# Side-chain swaps in a nanobody designed against MazF

The target was the bacterial mRNA interferase MazF.

Target sequence: MVKRGDIISAVLPGDYGKPRPVLVVQSDLFDQHPSVTVLPITSHMVDAPLFRLSLDPERTGLNRPSQVMIDKATTIARKRLVQPIGRMPEDDMLRLNRLLAVFMGIVT

Starting nanobody, numbered sequentially along the chain: QVQLQESGGGLVQAGGSLRLSCAASGNLSEYDDVGWYRQAPGKERELVAGIFSGGFLRYADSVKGRFTISRDNAKNTVYLQMNSLKPEDTAVYYCAVDPDYSSPYGSEDSYWGQGTQVTVSS

Predicted starting complex, target first:
């Protein structure tokens, strides 16, 4: 069962069918919904702390230092999820929640 | 910077076979993600076959059981064996590599070859 905080390889629109890691951010209250909202993860590191959250590969199951792309939320069909990778550490998820709330305009 | 050169394309009758090769100018072992993509006239480029991080293989549904991707890091080469070819396999085939998932979502940062034409006659 896919849960909020899971890191999963997925095929996003525009990637020509190439899978990439994504972070599930959809609430588990909606786990019966046929689609899922995710944030892409990239290994292309930039210094943009309002839009990027850095992840440690040793704590996440990722292959290398990576960043969650806060500004690129995407909703996809659940069948586009391909392969489990790992989970977000709890402390990183708390930081993510704050960044996402700011980006989405929920808090100031 | 890696440069990629595809070869092995051509004209073939339906039911035939081709083996595509993709020669890399650099050390292919630095690239966890390798793949073959194709683009037919008027269609979007699509993944045909890929070898991704952890050795995970992925094939397009339309080619499963007919095509096989492999890589030989000692020869810096990626291969695509194409069997039981059909006219709908007609396309330009591109090789691409990525160190992992370094390309931003919606980006063109993967390293691509120039392509090789495959034409399957009925």
């Amino acid at each position: 069962m896919v849960k909020r905080g899971d890191i999963i390889s997925a095929v996003l629109p525009g990637d020509y069918g190439k899978p990439r890691p994504v972070l599930v951010v959809q609430s588990d209250l909606f786990d019966q919904h046929p689609s899922v909202t995710v944030l892409p993860i990239t290994s292309h590191m930039v210094d943009a702390p309002l839009f990027r959250l850095s992840l440690d590969p040793e704590r996440t199951g990722l292959n290398r230092p990576s960043q969650v792309m806060i500004d690129k939320a995407t909703t996809i069909a659940r069948k586009r999820l391909v392969q489990p990778i790992g989970r977000m550490p709890e402390d990183d998820m708390l930081r993510l929640n704050r960044l996402l709330a700011v980006f989405m305009g929920i808090v100031t | 910077q890696v440069q990629l050169q595809e070869s092995g394309g051509g004209l073939v009758q339906a039911g035939g076979s081709l083996r595509l090769s993709c020669a890399a100018s650099g050390n292919l072992s630095e690239y966890d993600d390798v793949g073959w993509y194709r683009q037919a006239p008027g269609k979007e480029r699509e993944l045909v076959a890929g070898i991704f991080s952890g050795g995970f293989l992925r094939y397009a549904d339309s080619v499963k059981g007919r095509f096989t991707i492999s890589r030989d890091n000692a020869k810096n080469t990626v291969y695509l064996q194409m069997n039981s070819l059909k006219p709908e396999d007609t396309a330009v085939y591109y090789c691409a590599v990525d160190p992992d998932y370094s390309s931003p979502y919606g980006s063109e940062d993967s390293y691509w070859g120039q392509g090789t034409q495959v034409t399957v006659s009925s």

All structures and effects on binding described here were computed, and none was confirmed by experiment.

## Step 1: D33Q/P104Q/Y105L

In the binder's CDR1, D33 formed a salt bridge with target K18. In CDR3, P104 packed against target M69, while Y105 only grazed the surface. The predicted outcome of D33Q/P104Q/Y105L was no real change in binding, and the starting sequence remained the working design. All three new residues made only marginal contact, so the lost salt bridge and packing appeared dispensable in this combination.

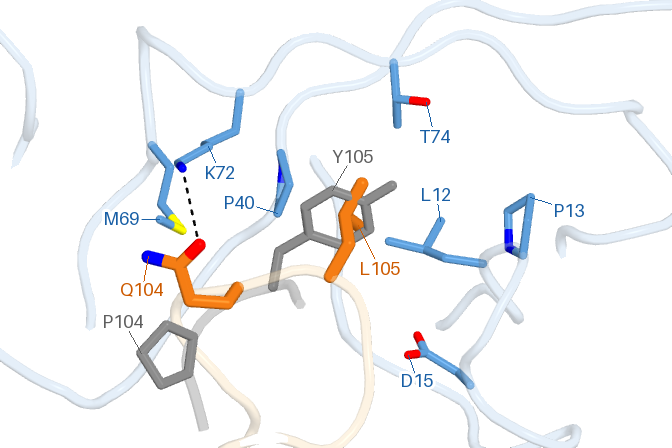
Y105L and P104Q near target D15, M69 and K72, with old side chains in gray, new ones in orange and target residues in blue. In every panel, a dashed line is a polar contact in that particular model; the text goes by what most predictions agree on, which may be fewer bonds.

## Step 2: R58K/Y101R

R58 in CDR2 hydrogen-bonded to the backbone of target G17 and lay against P19. Y101 in CDR3 packed against target R20, P21 and I41 to S43, with hydrogen bonds to S43 and S66. Scoring R58K/Y101R suggested unchanged binding, and the pair was not kept. K58 retained only the P19 contact, and R101 rested on target P21 and I85. The contacts did not explain why losing so much cost so little.

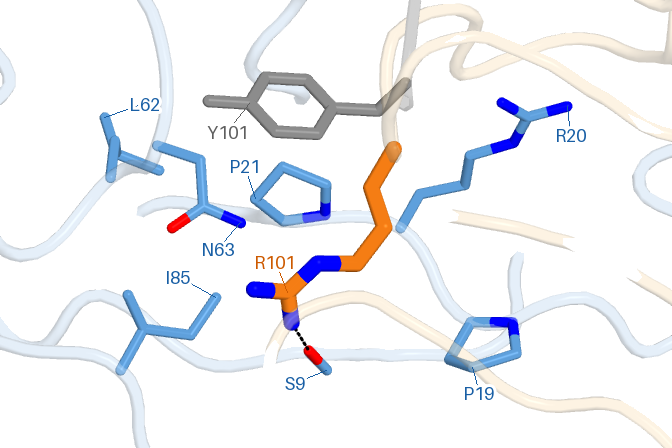
Y101R near target P21, N63 and I85.

## Step 3: Y31D

Y31 in CDR1 had no stable contact with the target. According to the model, Y31D likely had no effect on binding, and it was set aside. The backbone of D31 hydrogen-bonded to target N63 and R64, but binder D32 lost its salt bridge to R64. These and accompanying shifts in CDR3 may have cancelled out.

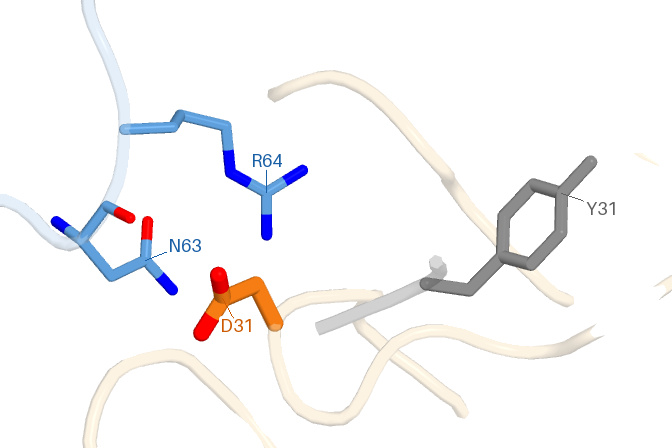
Y31D beside target N63 and R64, with the old binder overlaid on the new pose.

## Step 4: D32P

D32 in CDR1 paired its charge with target R64. Following D32P, predicted binding was unaltered, and the working design stood. Proline only brushed R64, while binder Y101 gained a hydrogen bond to the backbone of target N63. The salt bridge seemed to add little, as is common for exposed charge pairs.

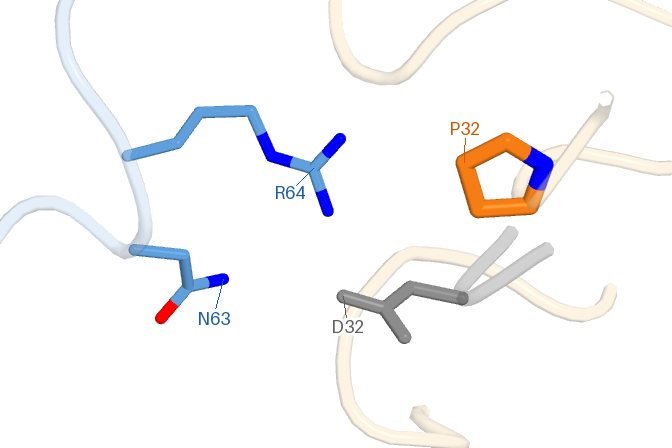
D32P beside target N63 and R64.

## Step 5: R58L

Binder R58 reached the backbone of target G17 and packed against P19. The modelled complex bearing R58L was about as tight as that of the working design, so arginine stayed. Leucine gave up the hydrogen bond and packed against target P19 and V82. Arginine, lysine and leucine all reached P19, suggesting that an aliphatic stretch of side chain sufficed here.

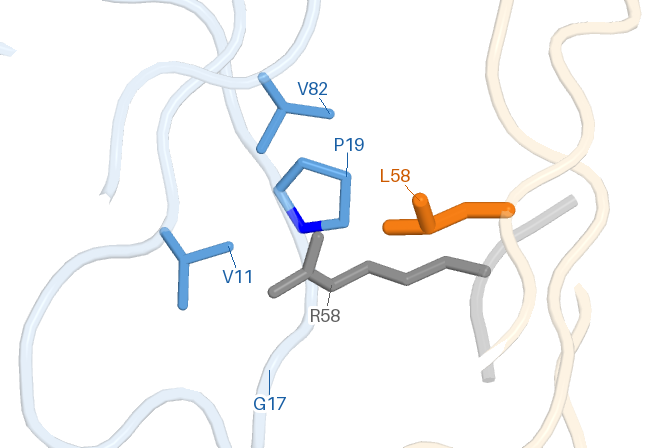
R58L near target G17, P19 and V82.

## Step 6: S53I/G55R/G106D

In CDR2, S53 hydrogen-bonded to target N63 and G55 made no lasting contact. G106 in CDR3 just reached target D15. The predicted outcome of S53I/G55R/G106D was a gain in binding, and this variant became the working design.

I53 packed against target P21, and R55 hydrogen-bonded to the backbone of target G61. D106 engaged target T42 and H44 and formed a salt bridge with target R52. Larger side chains plausibly bridged gaps that serine and glycine had left open, although no single swap could be credited.

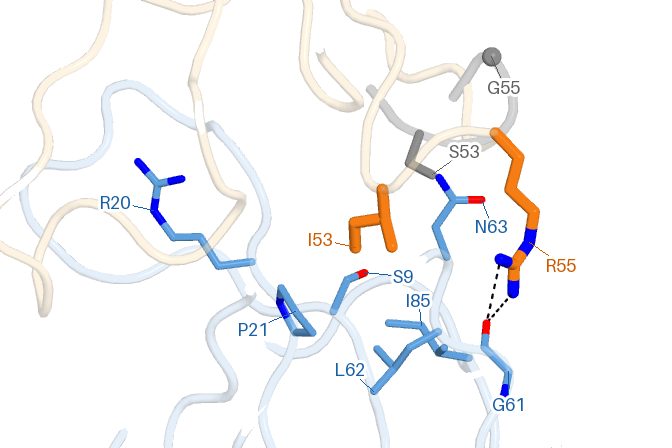
S53I and G55R near target P21, G61 and N63.

## Step 7: D32R

Binder D32 now hydrogen-bonded to target N63 as well as pairing with R64. Scoring D32R suggested no appreciable change in binding, and the swap was dropped. The arginine placed a positive charge near target R64, but binder D100 formed a salt bridge with that residue, perhaps offsetting the repulsion.

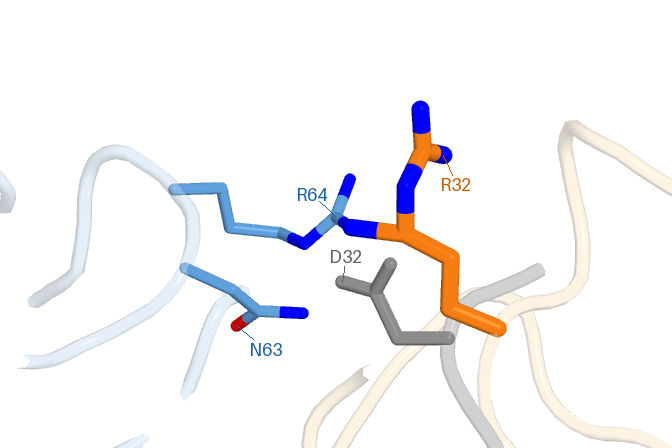
D32R beside target N63 and R64.

## Step 8: D106L

Binder D106 held a hydrogen bond to target T42, packing with H44 and a salt bridge to R52. By the model's estimate, D106L likely left binding as it was, and aspartate was retained. Leucine lost these interactions and only skimmed target M69. The aspartate's contacts were therefore probably not the main source of the gain in step 6.

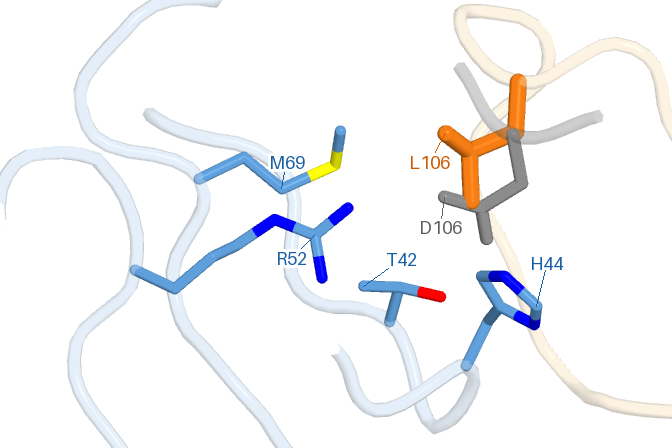
D106L near target T42, H44, R52 and M69.

## Step 9: Y105F

Binder Y105 now lay against target L12, P40, M69 and K72 and hydrogen-bonded to T74. After Y105F, predicted binding was essentially the same, and the swap was not adopted. Phenylalanine packed against target L12 and T74, while framework residues R45 and L47 lost contacts with target Y16. The tyrosine hydroxyl appeared unnecessary.

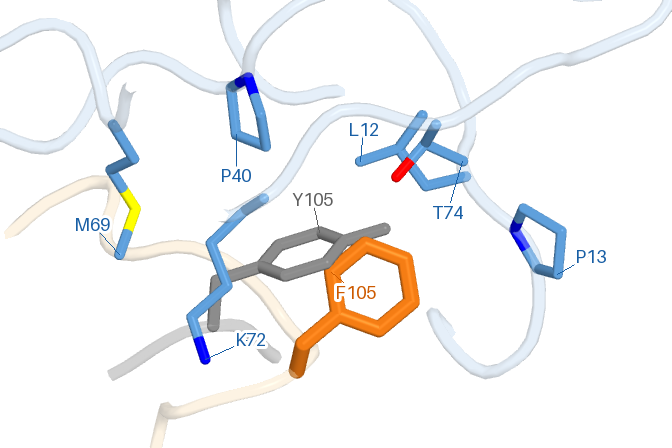
Y105F near target L12, P40 and T74.

## Step 10: Y31D/Y101W

Binder Y31 still lacked a stable partner. Y101 sat among target P21, I41 to S43 and L62 and hydrogen-bonded to S66. The complex bearing Y31D/Y101W was predicted to be tighter than that of the working design, and both swaps were carried forward.

The backbone of D31 again bonded to target N63 and R64. W101 kept the tyrosine's packing, extended it to target R64 and S66, and hydrogen-bonded to N63. Y31D had been neutral in step 3, which hinted at a role for tryptophan, but the background had changed and the two contributions could not be separated.

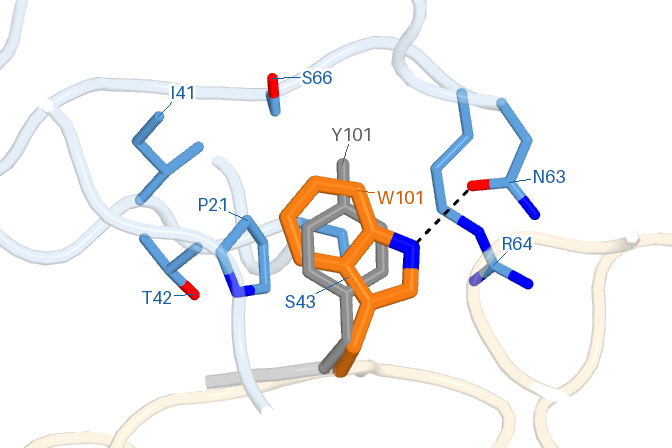
Y101W among target P21, T42, S43, N63 and S66.

## Step 11: W101R

Binder W101 packed broadly between target P21, I41 to S43 and L62 to S66, with a hydrogen bond to N63. The computed outcome of W101R was a gain in binding, and the swap entered the working design.

Arginine kept only the P21 packing and the N63 bond, but neighbouring binder D100 gained backbone hydrogen bonds with target S43 and H44. A flexible side chain may have let the CDR3 main chain settle against this loop. Arginine had brought no gain alongside R58K in step 2, so its benefit seemed to depend on the surrounding sequence.

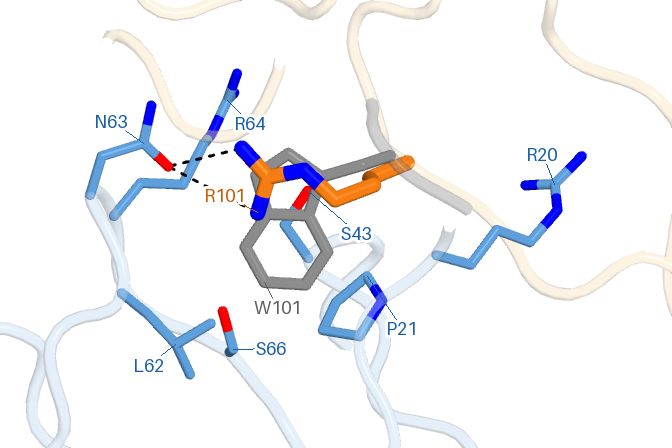
W101R near target P21, S43 and N63.

## Step 12: F56W

F56 in CDR2 packed against Q83 and I85 on a target strand. Scoring F56W suggested much poorer binding, and phenylalanine was kept. Tryptophan added contact with target P84, but binder I53 lost its packing on target L62, and D100 and P104 lost contacts with target H44 and R20, respectively. The larger ring may have nudged the binder out of position.

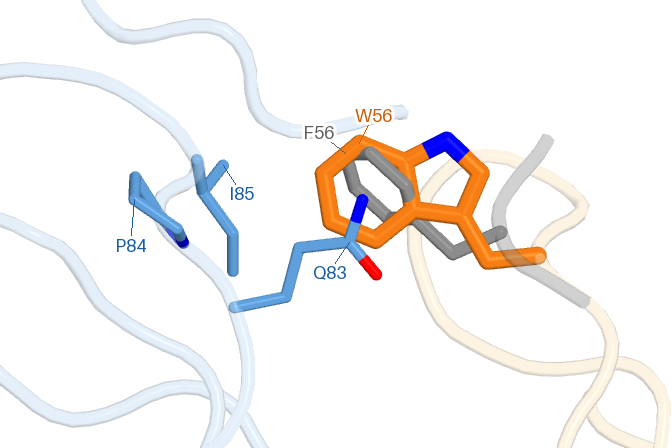
F56W against target Q83, P84 and I85.

## Step 13: R55K/F56W

Binder R55 hydrogen-bonded to the backbone of target G61, and F56 rested on Q83 and I85. From what the model indicated, R55K/F56W likely diminished binding greatly, and the pair was discarded. K55 found no stable partner, W56 packed only against target Q83, and binder I53 again lost target L62. F56W alone had produced a large loss, so any cost of lysine remained unresolved.

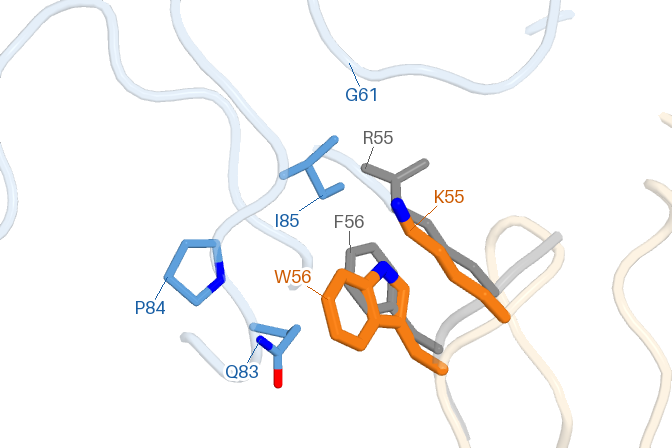
F56W and R55K near target G61, Q83 and I85.

## Step 14: D31F/R55N/R101N

The backbone of binder D31 bonded to target N63, R55 bonded to target G61, and R101 contacted target P21 and N63. Following D31F/R55N/R101N, predicted binding was sharply reduced, and the working design was unchanged.

F31 only grazed target R64, N55 made no lasting contact, and N101 kept just the P21 packing. Binder D100 also lost its main-chain pairing with target S43. Asparagine may have been too short to replace either arginine, but the loss of hydrogen bonds to the G61–N63 loop involved all three swaps.

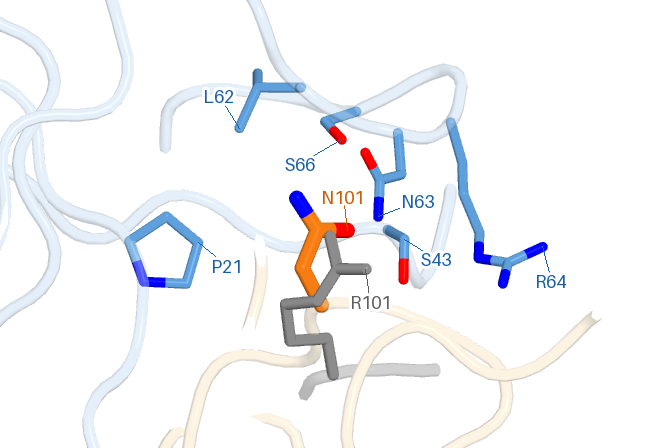
R101N near target P21, S43 and N63.

## Step 15: P104Y

Binder P104 now packed against target L12 and R20. The modelled complex bearing P104Y was looser than that of the working design, so proline stayed. Tyrosine kept only the L12 contact, and binder D100 lost its backbone bond with target H44. Since glutamine had been tolerated among the swaps of step 1, the bulky ring may have mattered more than the loss of proline's rigidity.

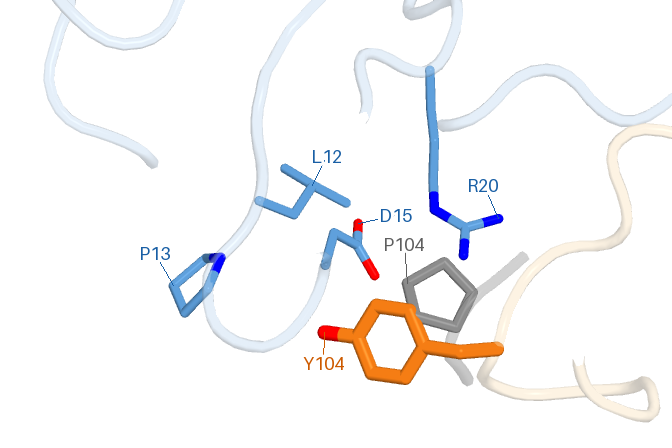
P104Y near target L12, D15 and R20.

## Step 16: Y105L

Binder Y105 packed against target P40 and K72 and hydrogen-bonded to T74. The predicted outcome of Y105L was a gain in binding, and the swap was carried forward.

Leucine occupied a different site, packing against target Y16 and K18 while its backbone bonded to D15. Binder D33 regained its salt bridge with K18, and P104 left target L12 and R20. The smaller side chain apparently let CDR3 rearrange against the D15–K18 loop. Leucine had made no such packing in step 1, where it accompanied D33Q and P104Q in the starting sequence.

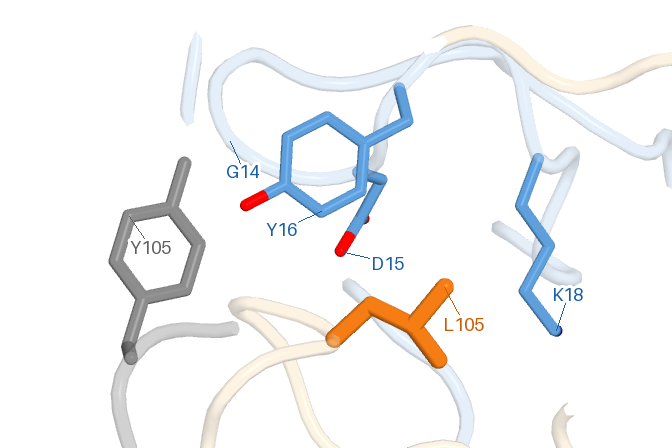
Y105L near target D15, Y16 and K18, with the old binder overlaid on the new pose.

## Step 17: S103N/P104M

In CDR3, S103 hydrogen-bonded to target D15 and packed against R20, while P104 rested on target G14. Scoring S103N/P104M suggested far weaker binding, and neither swap was kept.

N103 bonded to target R20 instead of D15, and M104 moved to target L12 and P40. Binder L105 lost its backbone bond to D15, and I53 lost its packing on target L62 and N63. Together the larger residues probably disturbed the loop arrangement reached in step 16.

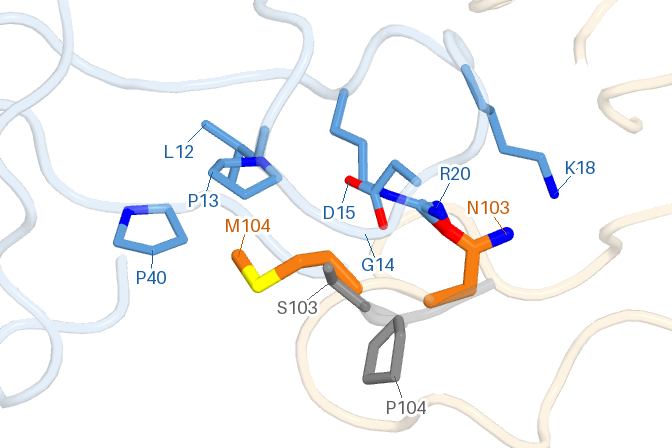
P104M and S103N near target L12, D15, R20 and P40.

## Final design and the target's preferences

The best design came from step 16 and carried Y31D/S53I/G55R/Y101R/Y105L/G106D. It was predicted to bind far better than the starting nanobody, with a confidently modelled interface.

Final sequence: QVQLQESGGGLVQAGGSLRLSCAASGNLSEDDDVGWYRQAPGKERELVAGIFIGRFLRYADSVKGRFTISRDNAKNTVYLQMNSLKPEDTAVYYCAVDPDRSSPLDSEDSYWGQGTQVTVSS

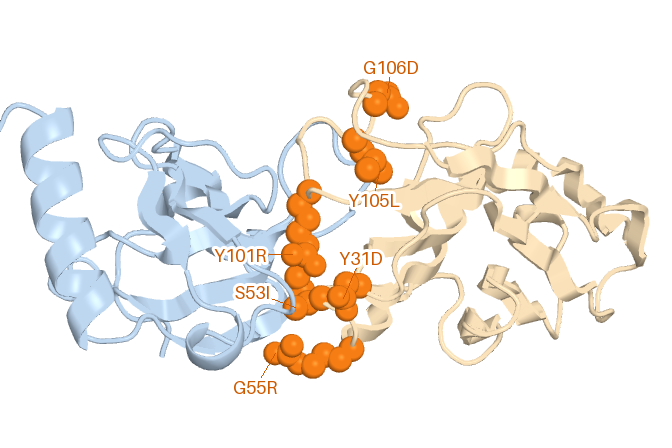
The final complex, with MazF in pale blue, the binder in pale orange and side chains that differ from the start as orange spheres.

The predictions favored a binder that enclosed the target's G14–P19 loop. Framework residues Y37, R45, L47 and W112, none of which was varied, gathered around target Y16, while binder D33 and D98 supplied negative charge for target K18. Compact S103 and P104 and an aliphatic L105 fitted CDR3 against the same loop.

In CDR2, the favored set was a hydrophobic I53 among target P21, L62, N63 and I85, a long hydrogen-bond donor in R55 for the target backbone, and F56 on target Q83 and I85. The individual shares of I53 and R55 were not established. At binder position 101, the model preferred a long, flexible arginine reaching target N63, with the D100 backbone paired to target S43. Binder positions 32, 58 and 106 tolerated quite different side chains when tested.

The predictions argued against tryptophan at binder position 56, tyrosine at 104, and the combinations S103N/P104M and D31F/R55N/R101N. Each of these disrupted main-chain hydrogen bonds between CDR3 and the target, and preserving that fit appeared to count for more than adding side-chain bulk.